The target is an Hpt domain-containing protein from Parvularculaceae.

Target sequence: MTAASAIDFNHLNKYVMGDDTLRDEVLSIFVEQLGMLLEKFDPAIDDYSWKNTAHTLKGAARGVGAWDVGDLCQEAETLTGDVGNKEKARKMLLEALKRKSKDVIEAAQNVVGGREEGLINV

Starting binder sequence: MEEFAERPSPNGSVLDYRVSDDLDAELRYMEDDGEIEAVVYVYKPDSGSRLIVHARYVDGEWEIEGLLRTDFDDDELDEAAEEVLERFFR

This is the structural model for those sequences.
Amino acid sequence: MTAASAIDFNHLNKYVMGDDTLRDEVLSIFVEQLGMLLEKFDPAIDDYSWKNTAHTLKGAARGVGAWDVGDLCQEAETLTGDVGNKEKARKMLLEALKRKSKDVIEAAQNVVGGREEGLINV
Amino acid sequence: MEEFAERPSPNGSVLDYRVSDDLDAELRYMEDDGEIEAVVYVYKPDSGSRLIVHARYVDGEWEIEGLLRTDFDDDELDEAAEEVLERFFR
């Protein structure tokens, strides 16, 4: 099964200048940052913290080519102020964000692992 | 004409800097068709705090294109990255 790319590696490879070691570090740092920021994403948190967390993750995700995560974060930034059912909207968006983030983490781990590809026989 | 005062290594090579006792940096740069981009990886070996700055040199200034970090409370990493980029022209 070929998963749709959770990370645009053509974009990422341009930013790391084709350096596989740097790519692995970028992905490692992004995975750690993603986990930390997801823990801060609480649907009931104040607007400033919600928007700041979303903004920070948006920039990081777009930097590594995790476009779907970045797009969800851009949508998350709008869930502030007098938004009807704000907490429920945040909860639904956060669930989608966590699902996409899992895909990104798996894609990053596959690259960083440097595993013995092809050990799975026919 | 803005040019680098020194080109310490080939495009894509890693330049290592000891910024302080527990703060290291690695610089990679690429120059292609007059466009200059750099990635600075700053880290503290002891604590594991890490920062990556992706920058492009535009109109005489470094513009930050991307920023990744594991420690949101440590401005020392940001200051080191700025110093590394500044030194690129020395």
């Amino acid at each position: 099964m070929t998963a749709a790319s959770a990370i645009d590696f053509n974009h990422l490879n341009k930013y790391v200048m084709g350096d596989d070691t740097l790519r692995d570090e970028v992905l490692s740092i992004f995975v750690e940052q993603l986990g930390m920021l997801l823990e801060k994403f609480d649907p009931a948190i104040d607007d400033y913290s919600w928007k700041n967390t979303a903004h920070t993750l948006k920039g990081a995700a777009r930097g590594v080519g995790a476009w779907d995560v970045g797009d969800l974060c851009q949508e998350a930034e709008t869930l502030t102020g007098d938004v009807g059912n704000k907490e429920k909207a945040r909860k639904m968006l956060l669930e989608a964000l966590k699902r996409k983030s899992k895909d990104v983490i798996e894609a990053a781990q596959n690259v960083v692992g440097g595993r013995e590809e092809g050990l799975i026989n026919v | 004409m803005e040019e680098f005062a020194e080109r310490p290594s080939p495009n894509g090579s890693v330049l290592d800097y000891r910024v302080s006792d527990d703060l290291d940096a690695e610089l990679r740069y690429m120059e292609d068709d007059g466009e200059i981009e750099a990635v600075v990886y700053v880290y503290k070996p002891d604590s594991g705090s890490r920062l990556i700055v992706h920058a492009r040199y535009v109109d005489g200034e470094w513009e930050i294109e991307g920023l990744l970090r594991t420690d949101f409370d440590d401005d020392e990493l940001d200051e080191a990255a700025e110093e590394v980029l500044e030194r690129f022209f020395r």

All structures and effects on binding described here are computed predictions, not laboratory measurements.

## Candidate 1

M30W, in the binder's second strand, is predicted to be harmful. Tryptophan lies against target Met17 as the methionine does, and binder Asn11 gains packing and a backbone hydrogen bond to that residue. The contacts do not explain the decline, and the starting design remains the incumbent.

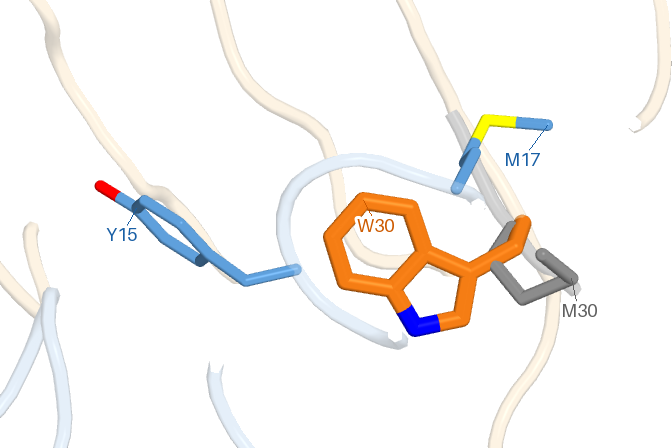
M30W beside target Tyr15 and Met17, with the old binder overlaid on the new pose, the old side chain gray, the new one orange and target residues blue. Each close-up shows one of several predicted models, with close polar atoms joined by dashes; only those that persist from model to model count as bonds in the text.

## Candidate 2

Together, V39W, R69M and F72W are expected to give a much weaker binder. In the incumbent, Val39 touches target Leu22, Arg69 forms a backbone-mediated hydrogen bond with target Gln33, and Phe72 rests on target Gln33, Met36 and Leu37. The candidate cannot be placed reliably on the target. The bulky tryptophans may crowd the interface, but no substitution can be singled out.

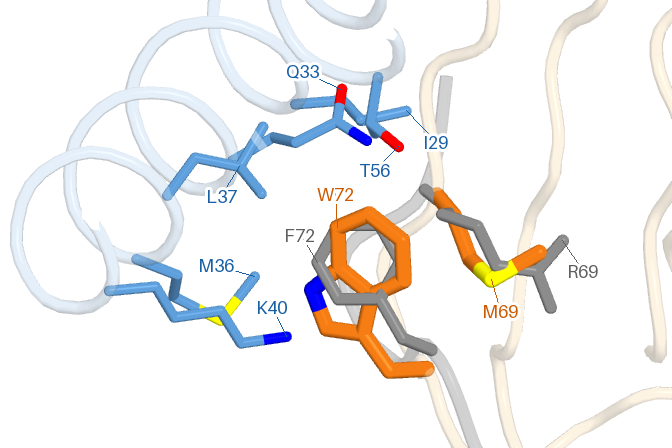
F72W and R69M with target Ile29, Gln33, Met36, Leu37, Lys40 and Thr56.

## Candidate 3

G12A, R28M and L68K are predicted to diminish binding sharply, and no dependable binding mode emerges. Binder Gly12 has no steady contact to lose, whereas Arg28 forms a salt bridge with target Asp19. Leu68, in the fifth strand, sits among target Val26, Phe30, Ala60 and Val64. Burying a charged lysine in that hydrophobic patch is a plausible cost, though it is not tested alone.

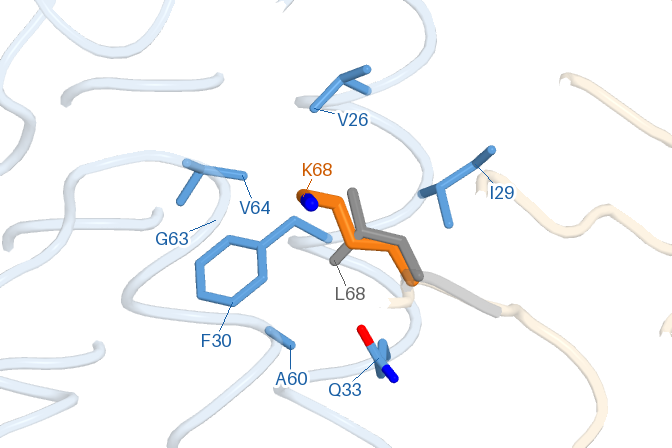
L68K with target Val26, Ile29, Phe30, Gln33, Ala60, Gly63 and Val64.

## Candidate 4

E65L, in the fifth strand, is predicted to be strongly beneficial. Neither side chain contacts the target steadily, but binder Asn11 gains packing and a hydrogen bond to the backbone of target Gly18, and binder Glu37 meets target Met17. The effect appears indirect: removing a charge near target Tyr15 may let this edge of the sheet settle closer. This candidate becomes the incumbent.

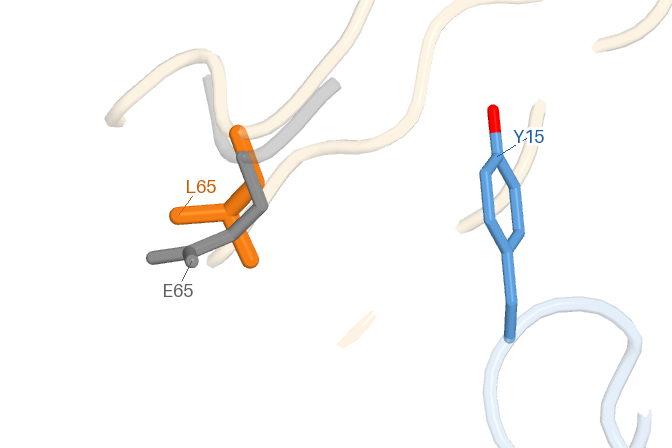
E65L near target Tyr15.

## Candidate 5

The combination of L51V, L67H and R69S is predicted to be very harmful. Binder position 51 stays off the interface, and position 67 only grazes the target with either side chain. Ser69 lacks the hydrogen bond that Arg69 makes with target Gln33, and binder Glu37 leaves target Met17. These losses may contribute, as might a disturbance of the binder's own sheet.

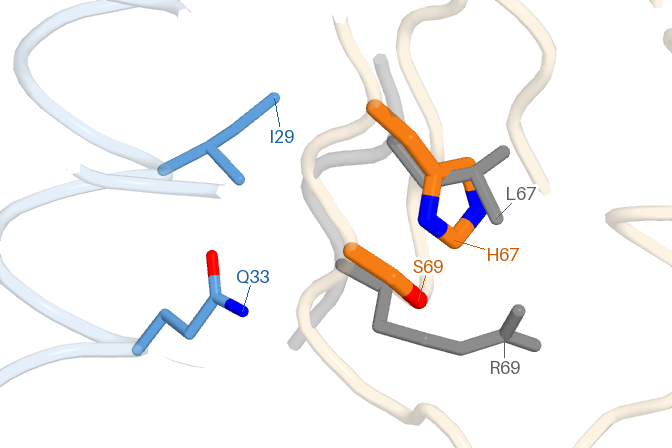
R69S and L67H with target Ile29 and Gln33.

## Candidate 6

R28Y, I36V and F72P are jointly predicted to boost binding. Tyr28, in the second strand, gives up the salt bridge to target Asp19 but still lies against that residue and target Leu22. Position 36 remains out of contact, and Pro72 abandons the phenylalanine's contacts with target Gln33, Met36, Leu37 and Thr56.

Meanwhile, binder Pro10 reaches target Gly18 and Asp19 as Asn11 leaves Gly18, and binder Val39 gains target Met17. Better packing along this target loop may outweigh the losses. All three substitutions enter the incumbent, alongside E65L.

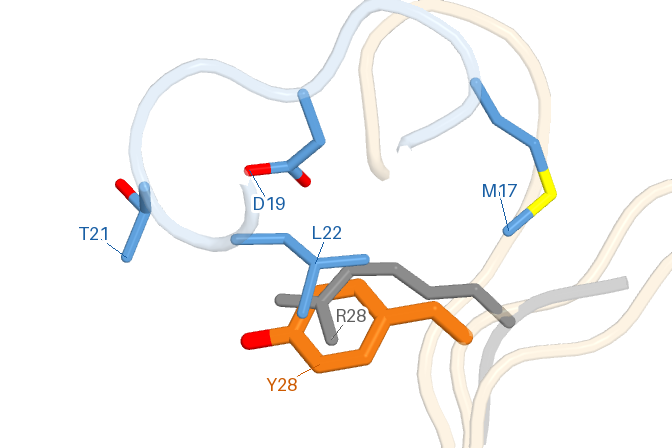
R28Y with target Met17, Asp19, Thr21 and Leu22.

## Candidate 7

With S9R, S20A and L68I, the design is expected to be a far weaker binder, and its placement becomes uncertain. In the incumbent, Ser9 only brushes target Asp19 and Ser20 has no steady partner, while Leu68 is closely engaged. Isoleucine is hydrophobic too, but branches nearer the backbone and may fit the patch around target Phe30 poorly. The serine substitutions could also contribute.

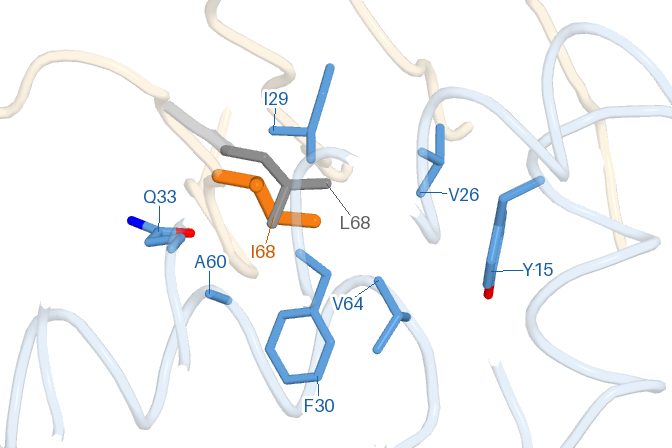
L68I with target Tyr15, Val26, Ile29, Phe30, Gln33, Ala60 and Val64.

## Candidate 8

P10R, L51V and H54F are predicted to be strongly deleterious. Arg10 replaces the proline's packing on target Asp19 with a salt bridge to target Asp20 and a hydrogen bond to the backbone of target Gly18. Phe54, in the fourth strand, extends the histidine's contact with target Tyr15 to Leu12, Val26 and Gly63, while position 51 stays off the interface.

Against these gains, binder Tyr28, Val39 and Tyr41 lose target Asp19, Met17 and Ile29, respectively. The contacts alone do not account for so large a decline.

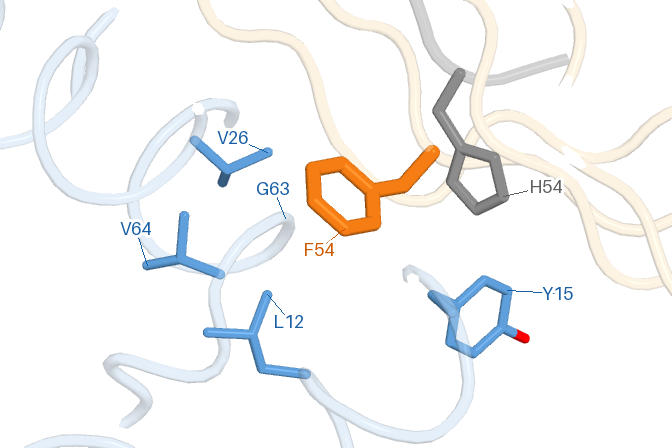
H54F with target Leu12, Tyr15, Val26, Gly63 and Val64.

## Candidate 9

A steep drop in binding is predicted for P10F, V39R and L68V, which yield no trustworthy arrangement of the complex. Phenylalanine adds bulk where binder Pro10 meets the target loop. Arginine introduces charge where binder Val39 nestles against target Tyr15, Met17 and Leu22, and valine shortens the reach of position 68 toward target Phe30. Any of these could be responsible.

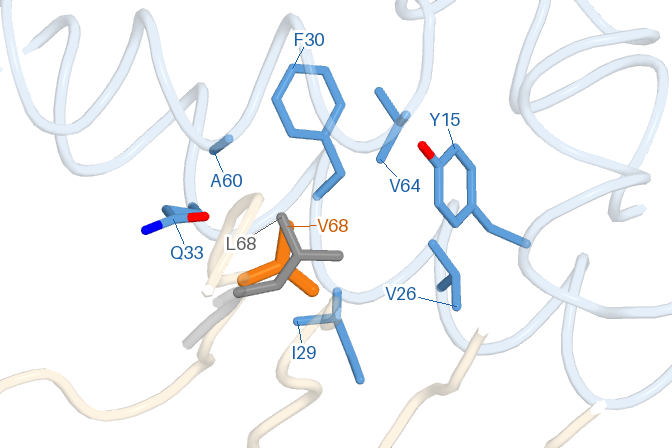
L68V with target Tyr15, Val26, Ile29, Phe30, Gln33, Ala60 and Val64.

## Candidate 10

Y28R, I52V and H54F together are predicted to be harmful. Arg28 restores the salt bridge with target Asp19, and Phe54 touches target Val16 and Val26 as well as Tyr15. However, the smaller Val52 keeps target Val26 but loses Tyr15 and Ile29, and binder Arg50 no longer hydrogen-bonds to target Ser28. Looser packing along the fourth strand is one possible cause.

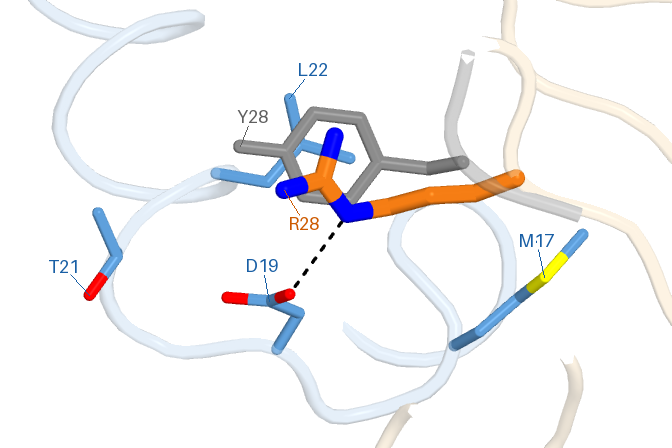
Y28R with target Met17, Asp19, Thr21 and Leu22.

## Candidate 11

H54F alone is predicted to be neutral, and is not retained. The ring again reaches beyond target Tyr15 to Leu12, Val26 and Gly63, while binder Tyr28, Val39 and Tyr41 lose the same partners as in candidate 8. Gains and losses seem to balance. This implicates the accompanying substitutions in candidates 8 and 10, on their own or in combination with Phe54.

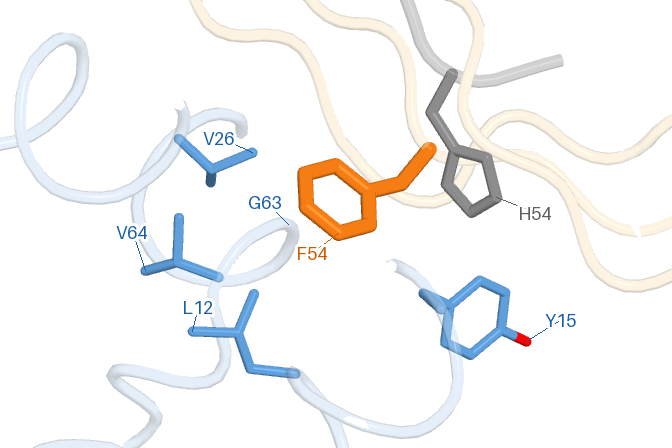
H54F on its own, with target Leu12, Tyr15, Val26, Gly63 and Val64.

## Candidate 12

D33P is predicted to be harmless, but brings no gain and is not kept. Neither residue engages the target, and this binder loop apparently accommodates proline's restricted backbone.

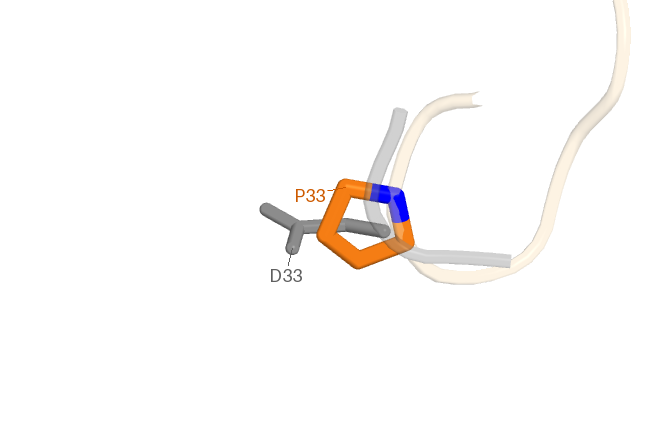
D33P, with no target residue close enough to be drawn.

## Candidate 13

S9R, Y28R and R69Q are expected to make a much weaker binder. Arg9 loses the serine's light touch on target Asp19, Gln69 remains peripheral, and Arg28 again pairs with Asp19. Binder Pro10 leaves target Gly18 and Asp19, and binder Asn11 loses its hydrogen bond to the backbone of target Met17. The salt bridge apparently cannot compensate for this loosening of the binder loop.

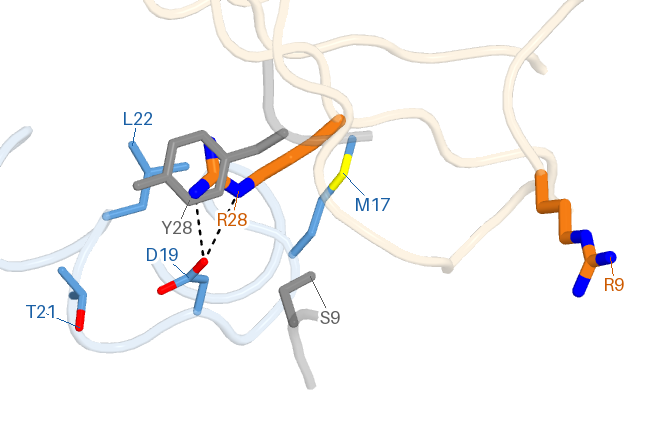
Y28R and S9R with target Met17, Asp19, Thr21 and Leu22.

## Candidate 14

Binding is predicted to be essentially unchanged by E3L, so the incumbent stands. The position lies near the binder's N-terminus, away from the target. The same exchange is favored at position 65, which suggests that its value depends on location.

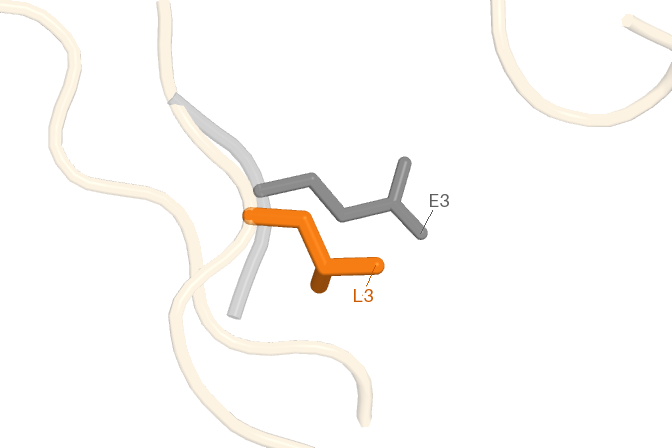
E3L, with no target residue near enough to show.

## Candidate 15

R69S alone is predicted to diminish binding. In the current incumbent, Arg69 only skims target Ile29 and Gln33; serine does likewise and also brushes Met36. These contacts do not explain the loss, although arginine may support the fifth strand or complement acidic target residues at a distance.

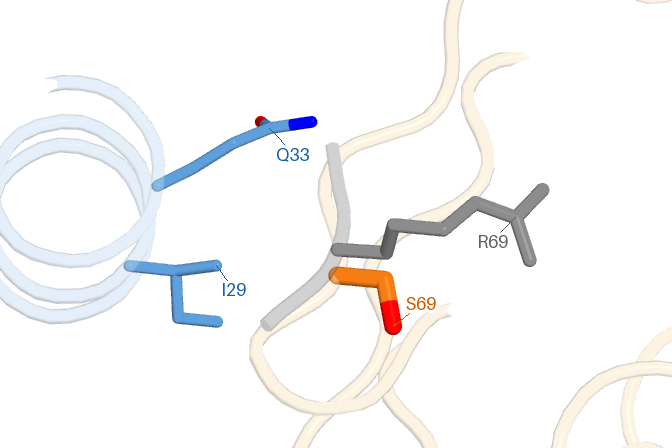
R69S with target Ile29 and Gln33.

## Candidate 16

I52L, H54Q and P72N are together predicted to be neutral, and are not adopted. Leu52 preserves the isoleucine's contacts with target Tyr15, Val26 and Ile29, and Gln54 still lies against Tyr15. Asn72 just reaches target Lys40, while binder Leu68 loses target Phe30. The largely conserved packing probably accounts for the tolerance.

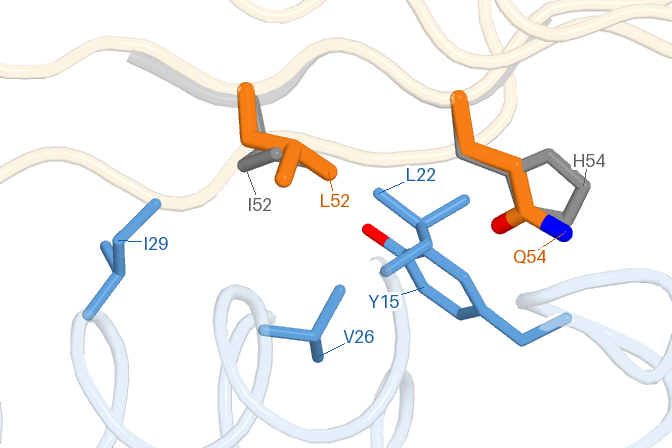
I52L and H54Q with target Tyr15, Leu22, Val26 and Ile29.

## What the predictions favor

The best design is candidate 6, which carries R28Y, I36V, E65L and F72P. It has a confidently modelled interface and is expected to be a much stronger binder than the starting design.

Final binder sequence: MEEFAERPSPNGSVLDYRVSDDLDAELYYMEDDGEVEAVVYVYKPDSGSRLIVHARYVDGEWEILGLLRTDPDDDELDEAAEEVLERFFR

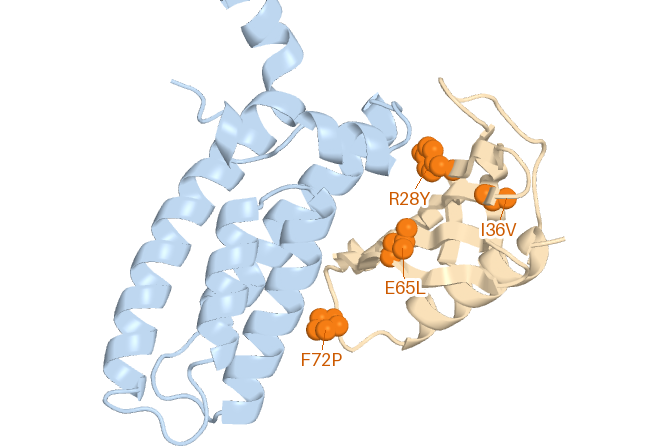
The final complex, with the target pale blue, the binder pale orange and side chains that differ from the start as orange spheres.

The predictions favor hydrophobic side chains of moderate size against the target's helices: binder Val39 at target Tyr15, Met17 and Leu22; Ile52 or leucine at Tyr15, Val26 and Ile29; and Leu68 at Val26, Phe30, Ala60 and Val64. Every candidate that replaces Val39 or Leu68 fares far worse, though always with other substitutions present. Binder position 54, against target Tyr15, is more permissive, accepting histidine, phenylalanine or, in combination, glutamine.

Polar contacts flank this core, although they are never tested by substitution. Binder Tyr41 hydrogen-bonds to target Glu25, binder Arg50 engages target Glu25, Ser28 and Glu32, and binder Thr70 rests on target Ile29 and Glu32. Along the target loop from Met17 to Asp19, the favored arrangement uses packing from binder Pro10, Tyr28, Met30 and Glu37, with a hydrogen bond from Asn11 to the target backbone.

Leucine at binder position 65, without any steady contact, gives the clearest predicted gain. The predictions argue against tryptophan at position 30 and serine at 69 and, less directly, against charge at 39 or 68, valine at 51, 52 or 68, and arginine at 9, 10 or 28.